A tyrosine stands out from a helix otherwise rich in alanine and leucine in the target, homeobox protein HD-11 from Nosema. The starting design, a 79-residue minibinder, lays two helices against this surface.

Target sequence: MNDIVYEAALGLLKLFYSNNESQTKRNKLQTSVLHSMFDITNYPSSSTQIDLSILLKMQIKSVKIWFQNARQQRRKKMSFKREKETGPYEMVDVPIPLILEKIREINKQQ

Starting binder: SEEDAEEEEERMLVRLTRIAIEKTRRFIERLPEEPSEEAKRKIRRALRHLRVLRRAYRGKNEELAEKLDENIEKLEAKL

Predicted complex (target, then binder):
């Protein structure tokens, strides 16, 4: 019941998406979910980034920058084995049920 | 415990649904009398989602179901 309803609600919100949400201070839930998503993929698709912005109440720019910074941080830790990217890399769609699962897990731990 | 998590998920879903209803209402308000073909494609996409939501809330949250039905009727009238 819930996943299909979530997908429909998110589908409408994405269809009418505007970048006018106010900025708020990032909290522990937002940060924990973003780290969980980074473990799944370092390159979330535009659709996944919009889903995250809606579910976490973050501006899409903030989600994009967070992933950019996370990738930069990873590169610093791996600097001795850095390789140039050659060719296109694939952006990954994270299914909405998986995002919701991570949100539920983090809420239970608190 | 598991009931608390289920209640929180439902509250989030209701909240997202209310926002979606309001954004759809604003879209309807800004539609011209004769929508372009691009706008009509957007209307049809919105209707698919709205119908899923209306079905989900019938018998469970009649306030939301009625608001969804109103948006559906207004969008159908533009096609």
């Amino acid at each position: 019941m819930n996943d299909i309803v979530y997908e429909a609600a998110l589908g409408l919100l994405k269809l009418f998406y505007s970048n006018n949400e106010s900025q708020t201070k990032r909290n522990k839930l937002q940060t924990s979910v973003l780290h969980s998503m980074f473990d799944i993929t370092n390159y979330p698709s535009s659709s996944t980034q919009i889903d995250l912005s809606i579910l976490l109440k973050m501006q899409i720019k903030s989600v994009k920058i967070w992933f950019q910074n996370a990738r930069q941080q990873r590169r610093k830790k791996m600097s001795f084995k850095r390789e140039k990217e050659t060719g296109p890399y694939e952006m990954v769609d994270v299914p909405i049920p998986l995002i919701l699962e991570k949100i539920r897990e983090i809420n239970k731990q608190q | 415990s598991e009931e608390d998590a289920e209640e929180e998920e439902e509250r989030m879903l209701v909240r997202l649904t209310r926002i979606a209803i309001e954004k759809t209402r604003r879209f309807i308000e800004r539609l011209p009398e004769e929508p372009s073909e691009e706008a009509k494609r957007k209307i049809r996409r919105a209707l698919r989602h709205l119908r899923v939501l209306r079905r989900a809330y019938r018998g469970k949250n009649e306030e939301l179901a009625e608001k969804l039905d109103e948006n559906i009727e207004k969008l159908e009238a533009k096609l």

Every structure and every effect on binding here is computed by a prediction model, and none is measured. Each candidate alters the running best, initially the starting binder, and is compared with it. Residues belong to the binder unless marked as the target's.

## Candidate 1

What follows from changing Glu8 to Asp, Glu9 to Trp, Ala20 to His and Leu53 to Ile?

Result: A large predicted loss, with no reliable pose. Previously, Glu9 formed a salt bridge with target Arg104, Ala20 sat against target Leu12 and Leu13, and Leu53 covered target Val5, Ala8 and Ala9. Lost charge pairing and crowding are plausible causes, but no replacement can be singled out.

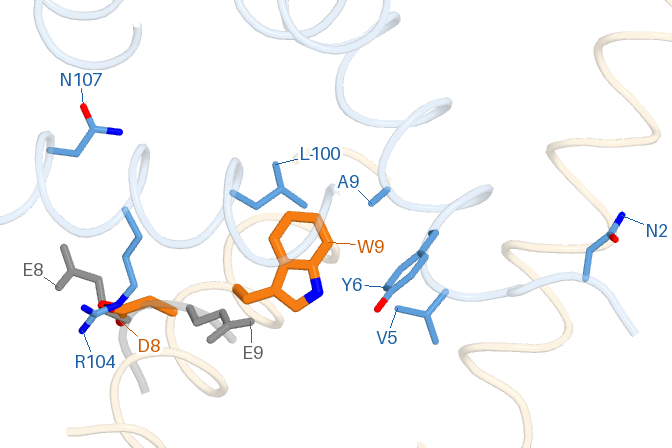
Glu9 to Trp and Glu8 to Asp near target Tyr6, Arg104 and Asn107, with old side chains gray, new ones orange and target residues blue. Dashes in these pictures mark polar contacts in a single prediction; the text counts only contacts that most of the models share.

## Candidate 2

How does Ile19 to Glu, in the first helix, fare?

Result: It ranks higher and becomes the running best. Both side chains rest on target Leu13, and Glu8 now settles against target Asn107. A polar residue may suit this position better, though the contacts do not clearly explain why.

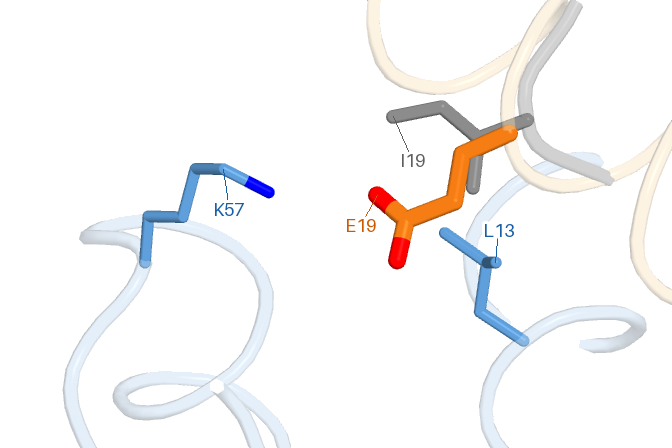
Ile19 to Glu beside target Leu13 and Lys57.

## Candidate 3

What comes of combining Glu9 to Asp, Glu19 to Asp, Thr24 to Ile and Ala46 to Val?

Result: A predicted gain, and all four are carried forward. Asp9 keeps the salt bridge to target Arg104 and adds a hydrogen bond to target Tyr6, while Asp19 only grazes target Leu13. Ile24 and Val46, one on each helix, now reach target Leu12 as well as Phe16. Fuller coverage of this hydrophobic patch may help, but the credit cannot be divided.

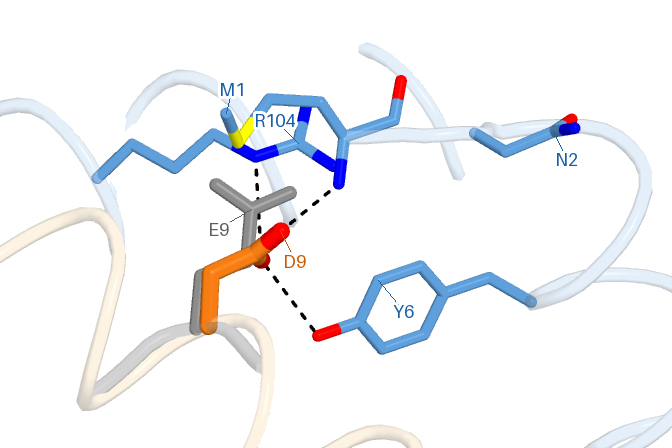
Glu9 to Asp near target Tyr6 and Arg104.

## Candidate 4

Does Ala20 to Thr change the ranking?

Result: The predicted effect is neutral, so alanine stays. Threonine keeps contact with target Leu12 but loses target Leu13, which Asp19 now meets more closely. A modest increase in size appears tolerable.

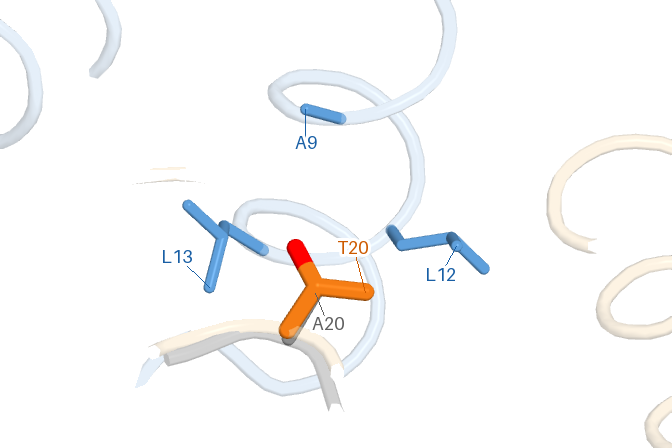
Ala20 to Thr among target Ala9, Leu12 and Leu13.

## Candidate 5

How do Glu2 to Asn, Ala5 to Glu, Arg15 to Ser and Arg45 to Ile perform together?

Result: The candidate ranks lower and is dropped. Position 2 loses its salt bridge to target Lys108, position 5 its contact with target Asn107, and position 15 its hydrogen bond to the backbone of target Leu55. Ile45 scarcely reaches target Leu15. A new salt bridge from Asp19 to target Lys57 apparently cannot offset these combined losses.

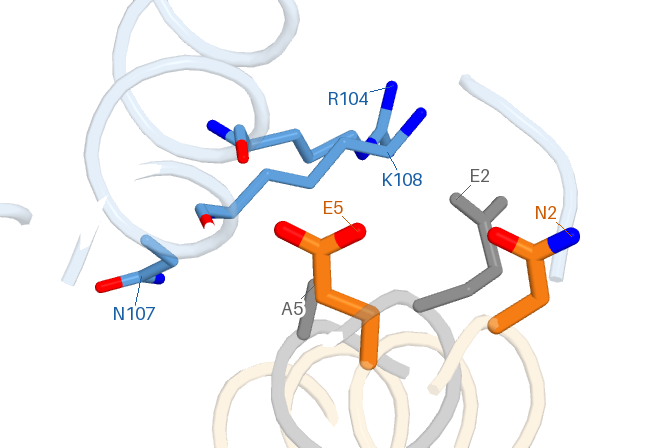
Ala5 to Glu and Glu2 to Asn near target Arg104, Asn107 and Lys108.

## Candidate 6

What does Asp19 to Asn do?

Result: The ranking holds about level, and Asp19 remains. The neutral amide lies against target Leu13, which aspartate only brushes. Negative charge therefore seems unnecessary here.

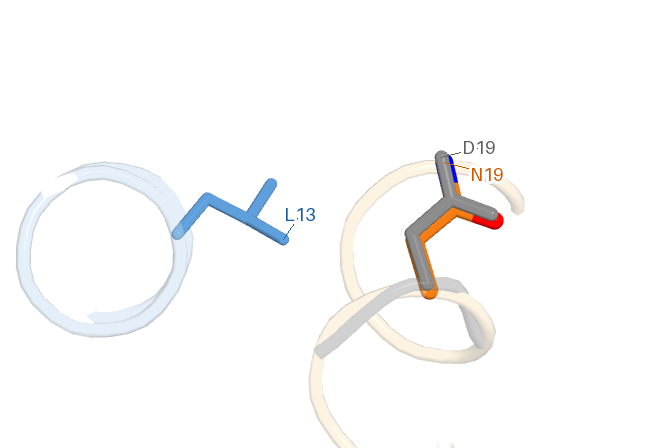
Asp19 to Asn beside target Leu13.

## Candidate 7

Where does Glu8 to Ile rank?

Result: Lower than the running best. Isoleucine still touches target Asn107, but Ala5 loses its contacts with target Asn107 and Lys108, and Ser1 its backbone hydrogen bond to that lysine. A branched hydrophobic residue may seat the start of the helix less well than a long polar one.

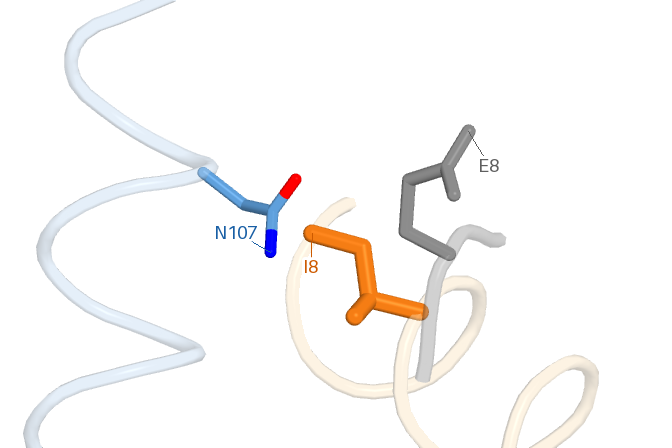
Glu8 to Ile beside target Asn107.

## Candidate 8

What happens with Asp9 to Glu, which restores the starting residue?

Result: No clear predicted change, so Asp9 is kept. Glutamate retains the salt bridge to target Arg104 and the packing against target Tyr6, trading a hydrogen bond to that tyrosine for one to target Asn2. Either acid serves, suggesting that the gain in candidate 3 owes more to its other replacements.

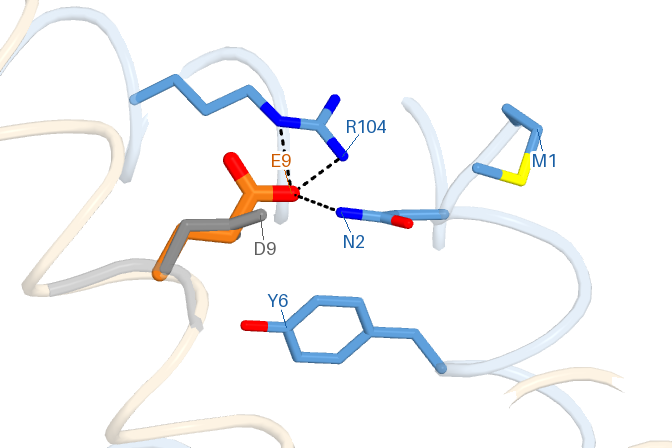
Asp9 to Glu near target Asn2, Tyr6 and Arg104.

## Candidate 9

On the second helix, what is the effect of His49 to Tyr?

Result: The two rank about equally, and histidine stays. Both rings lie over target Ala8, Gly11 and Leu12, and tyrosine also reaches target Leu15. The glycine probably leaves room for either ring, but the extra contact brings no predicted benefit.

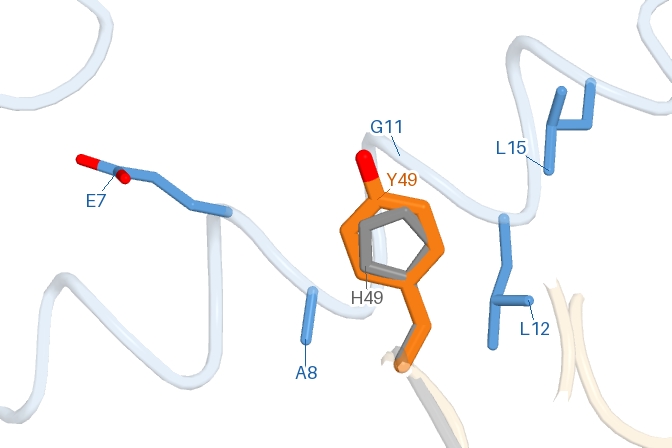
His49 to Tyr over target Ala8, Gly11, Leu12 and Leu15.

## Candidate 10

How does the design respond to Ala5 to Pro?

Result: The predicted effect is negative. Proline keeps contact with target Lys108 but loses target Asn107, and hydrogen bonds from Ser1 to target Lys108 and from Lys23 to target Ser18 disappear. Lacking a backbone amide hydrogen, proline may distort the start of the helix.

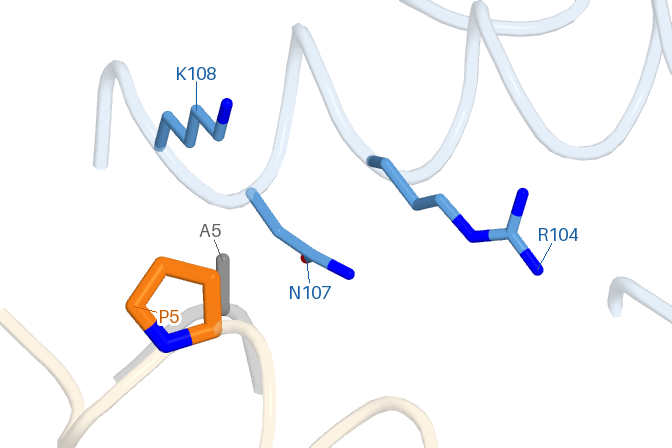
Ala5 to Pro near target Arg104, Asn107 and Lys108.

## Candidate 11

What does Ala20 to Tyr bring?

Result: A large predicted loss, and the binder can no longer be placed with confidence. Alanine sits directly against target Leu12 and Leu13. Since threonine is tolerated, the likely problem is the bulk of the ring, which may also apply to His20 in candidate 1.

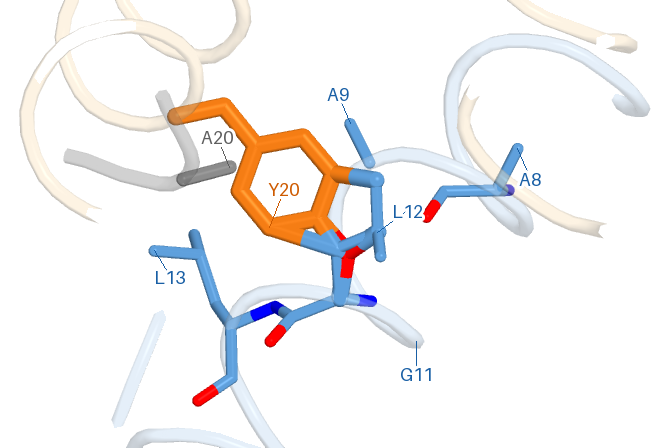
Ala20 to Tyr among target Ala9, Leu12 and Leu13.

## Candidate 12

How does Asp9 to Arg compare with the running best?

Result: It ranks far lower. The salt bridge to target Arg104 and the packing against target Tyr6 vanish, leaving a backbone hydrogen bond to the tyrosine. Ser1 and Ala5 also lose their hold on target Lys108. As both acids work here, repulsion between the two arginines is a reasonable inference.

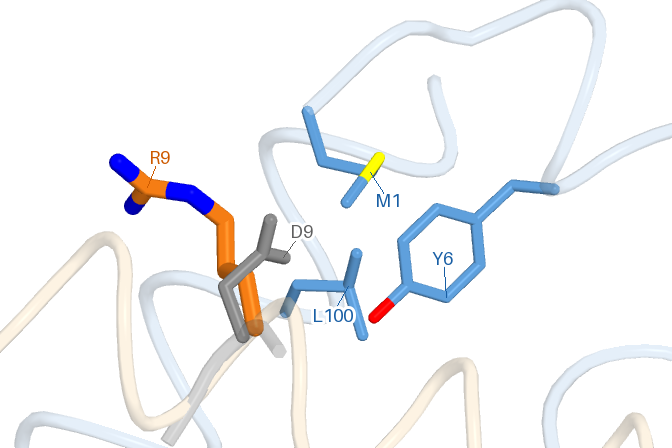
Asp9 to Arg near target Met1, Tyr6 and Leu100, with the old binder laid onto the new pose.

## Candidate 13

What is the joint effect of Leu16 to Val, Lys23 to Glu, Phe27 to Arg and Leu53 to Ser?

Result: The predicted effect is strongly negative, and no dependable complex emerges. In the running best, Leu16 meets target Tyr6, Leu10 and Leu13, Lys23 and Phe27 lean on target Phe16, and Leu53 covers target Val5, Ala8 and Ala9. Smaller or more polar side chains probably strip away hydrophobic contact, though each one's share is unknown.

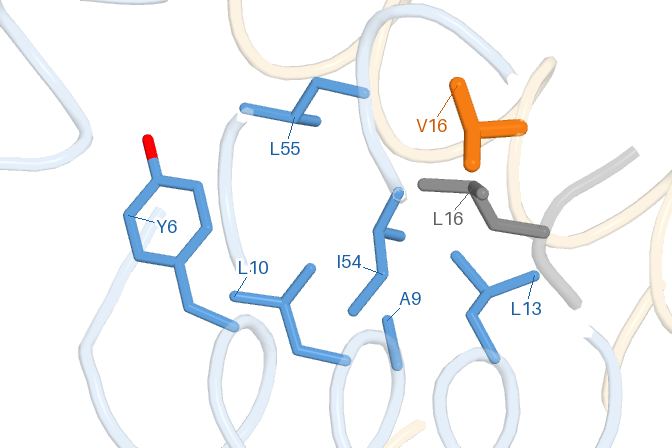
Leu16 to Val among target Tyr6, Leu10 and Leu13.

## Candidate 14

What follows from Glu8 to Lys?

Result: The predicted effect is positive, and Lys8 joins the running best. Like glutamate, it rests on target Asn107. Elsewhere, Asp9 packs against target Arg104 and Lys23 gains a hydrogen bond to the backbone of target Phe16, while Leu16 loses target Leu10. Lysine may ease repulsion within this very acidic stretch of the binder, but its own contact does not explain the gain.

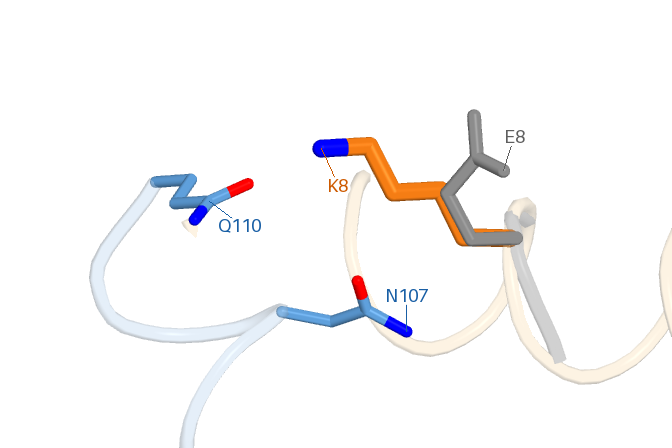
Glu8 to Lys near target Asn107 and Gln110.

## Candidate 15

Where does Phe27 to Gln leave the design?

Result: At about the same rank, so Phe27 is retained. Glutamine also lies against target Phe16, suggesting that this contact does not require an aromatic partner.

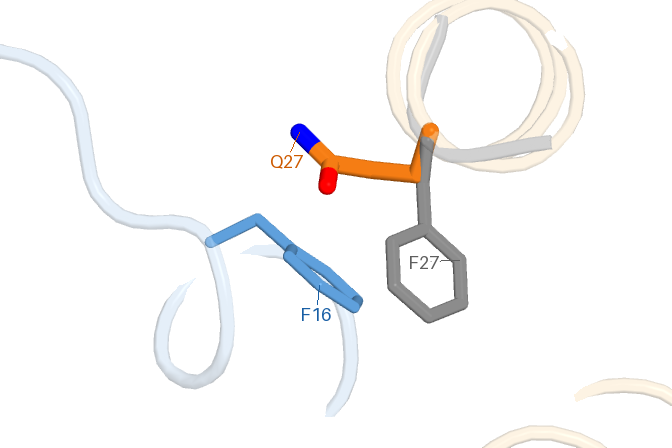
Phe27 to Gln beside target Phe16.

## Candidate 16

How does Ala5 to Ser fare?

Result: There is neither a predicted gain nor a loss, and alanine stays. Serine preserves the contacts with target Asn107 and Lys108 and adds a hydrogen bond to the backbone of target Arg104. Fitting the space seems to matter more than that bond.

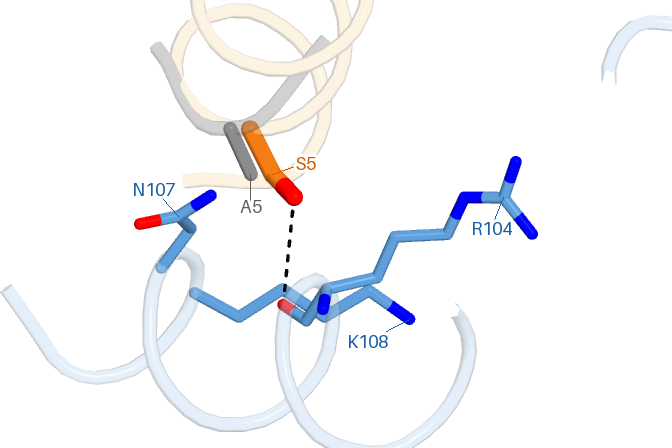
Ala5 to Ser near target Arg104, Asn107 and Lys108.

## Candidate 17

What comes of Glu2 to Asp, Met12 to Lys, Ile24 to Leu and Val52 to Leu?

Result: The candidate ranks far lower, without a trustworthy pose. Beforehand, Glu2 paired with target Lys108, Met12 lay against target Tyr6 and Ile103, Ile24 met target Phe16, and Val52 met target Ala8. Putting a charge in methionine's hydrophobic setting is a plausible cause, but the three conservative replacements cannot be cleared.

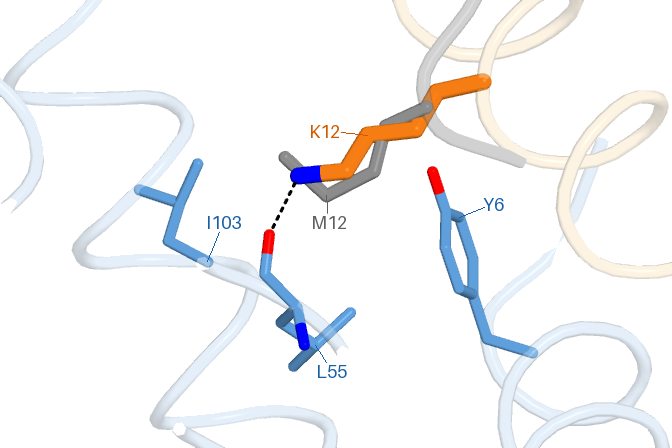
Met12 to Lys among target Tyr6, Leu55 and Ile103.

## The overall best

Candidate 14 is the overall best, ranking far above the start with a confidently predicted interface. It carries Glu8 to Lys, Glu9 to Asp, Ile19 to Asp, Thr24 to Ile and Ala46 to Val.

Final binder: SEEDAEEKDERMLVRLTRDAIEKIRRFIERLPEEPSEEAKRKIRRVLRHLRVLRRAYRGKNEELAEKLDENIEKLEAKL

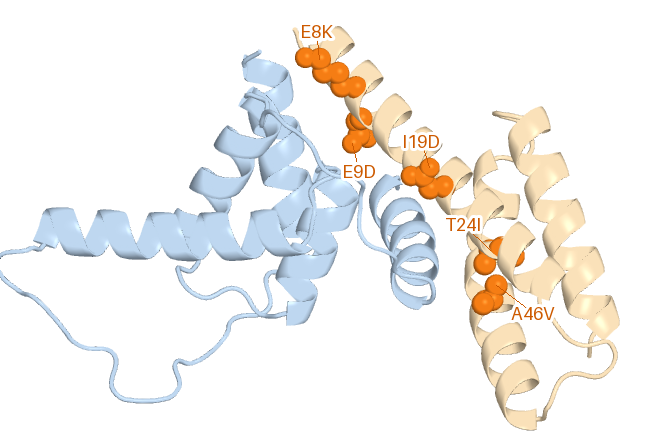
The final complex, with the target pale blue, the binder pale orange and side chains that differ from the start as orange spheres.

## What this target wants

The predictions favor an acid, Asp or Glu, at binder position 9, beside target Tyr6 and Arg104, and a small residue, Ala or Thr, at position 20, against target Leu12. They also favor hydrophobic coverage of the target from Val5 to Phe16, supplied by binder Met12, Leu13, Leu16, Ile24, Val46 and Leu53, although that evidence comes from modelled contacts and grouped replacements.

Near target Asn107 and Lys108, Ala or Ser suits binder position 5, and Lys ranks above Glu at position 8. Position 19 appears to prefer a polar side chain, while position 27 accepts Phe or Gln and position 49 His or Tyr.

Above all, the predictions argue against arginine at position 9 and a bulky ring at 20, followed by proline at 5 and isoleucine at 8. They also disfavor, less certainly, shrinking or charging the binder's central hydrophobic residues.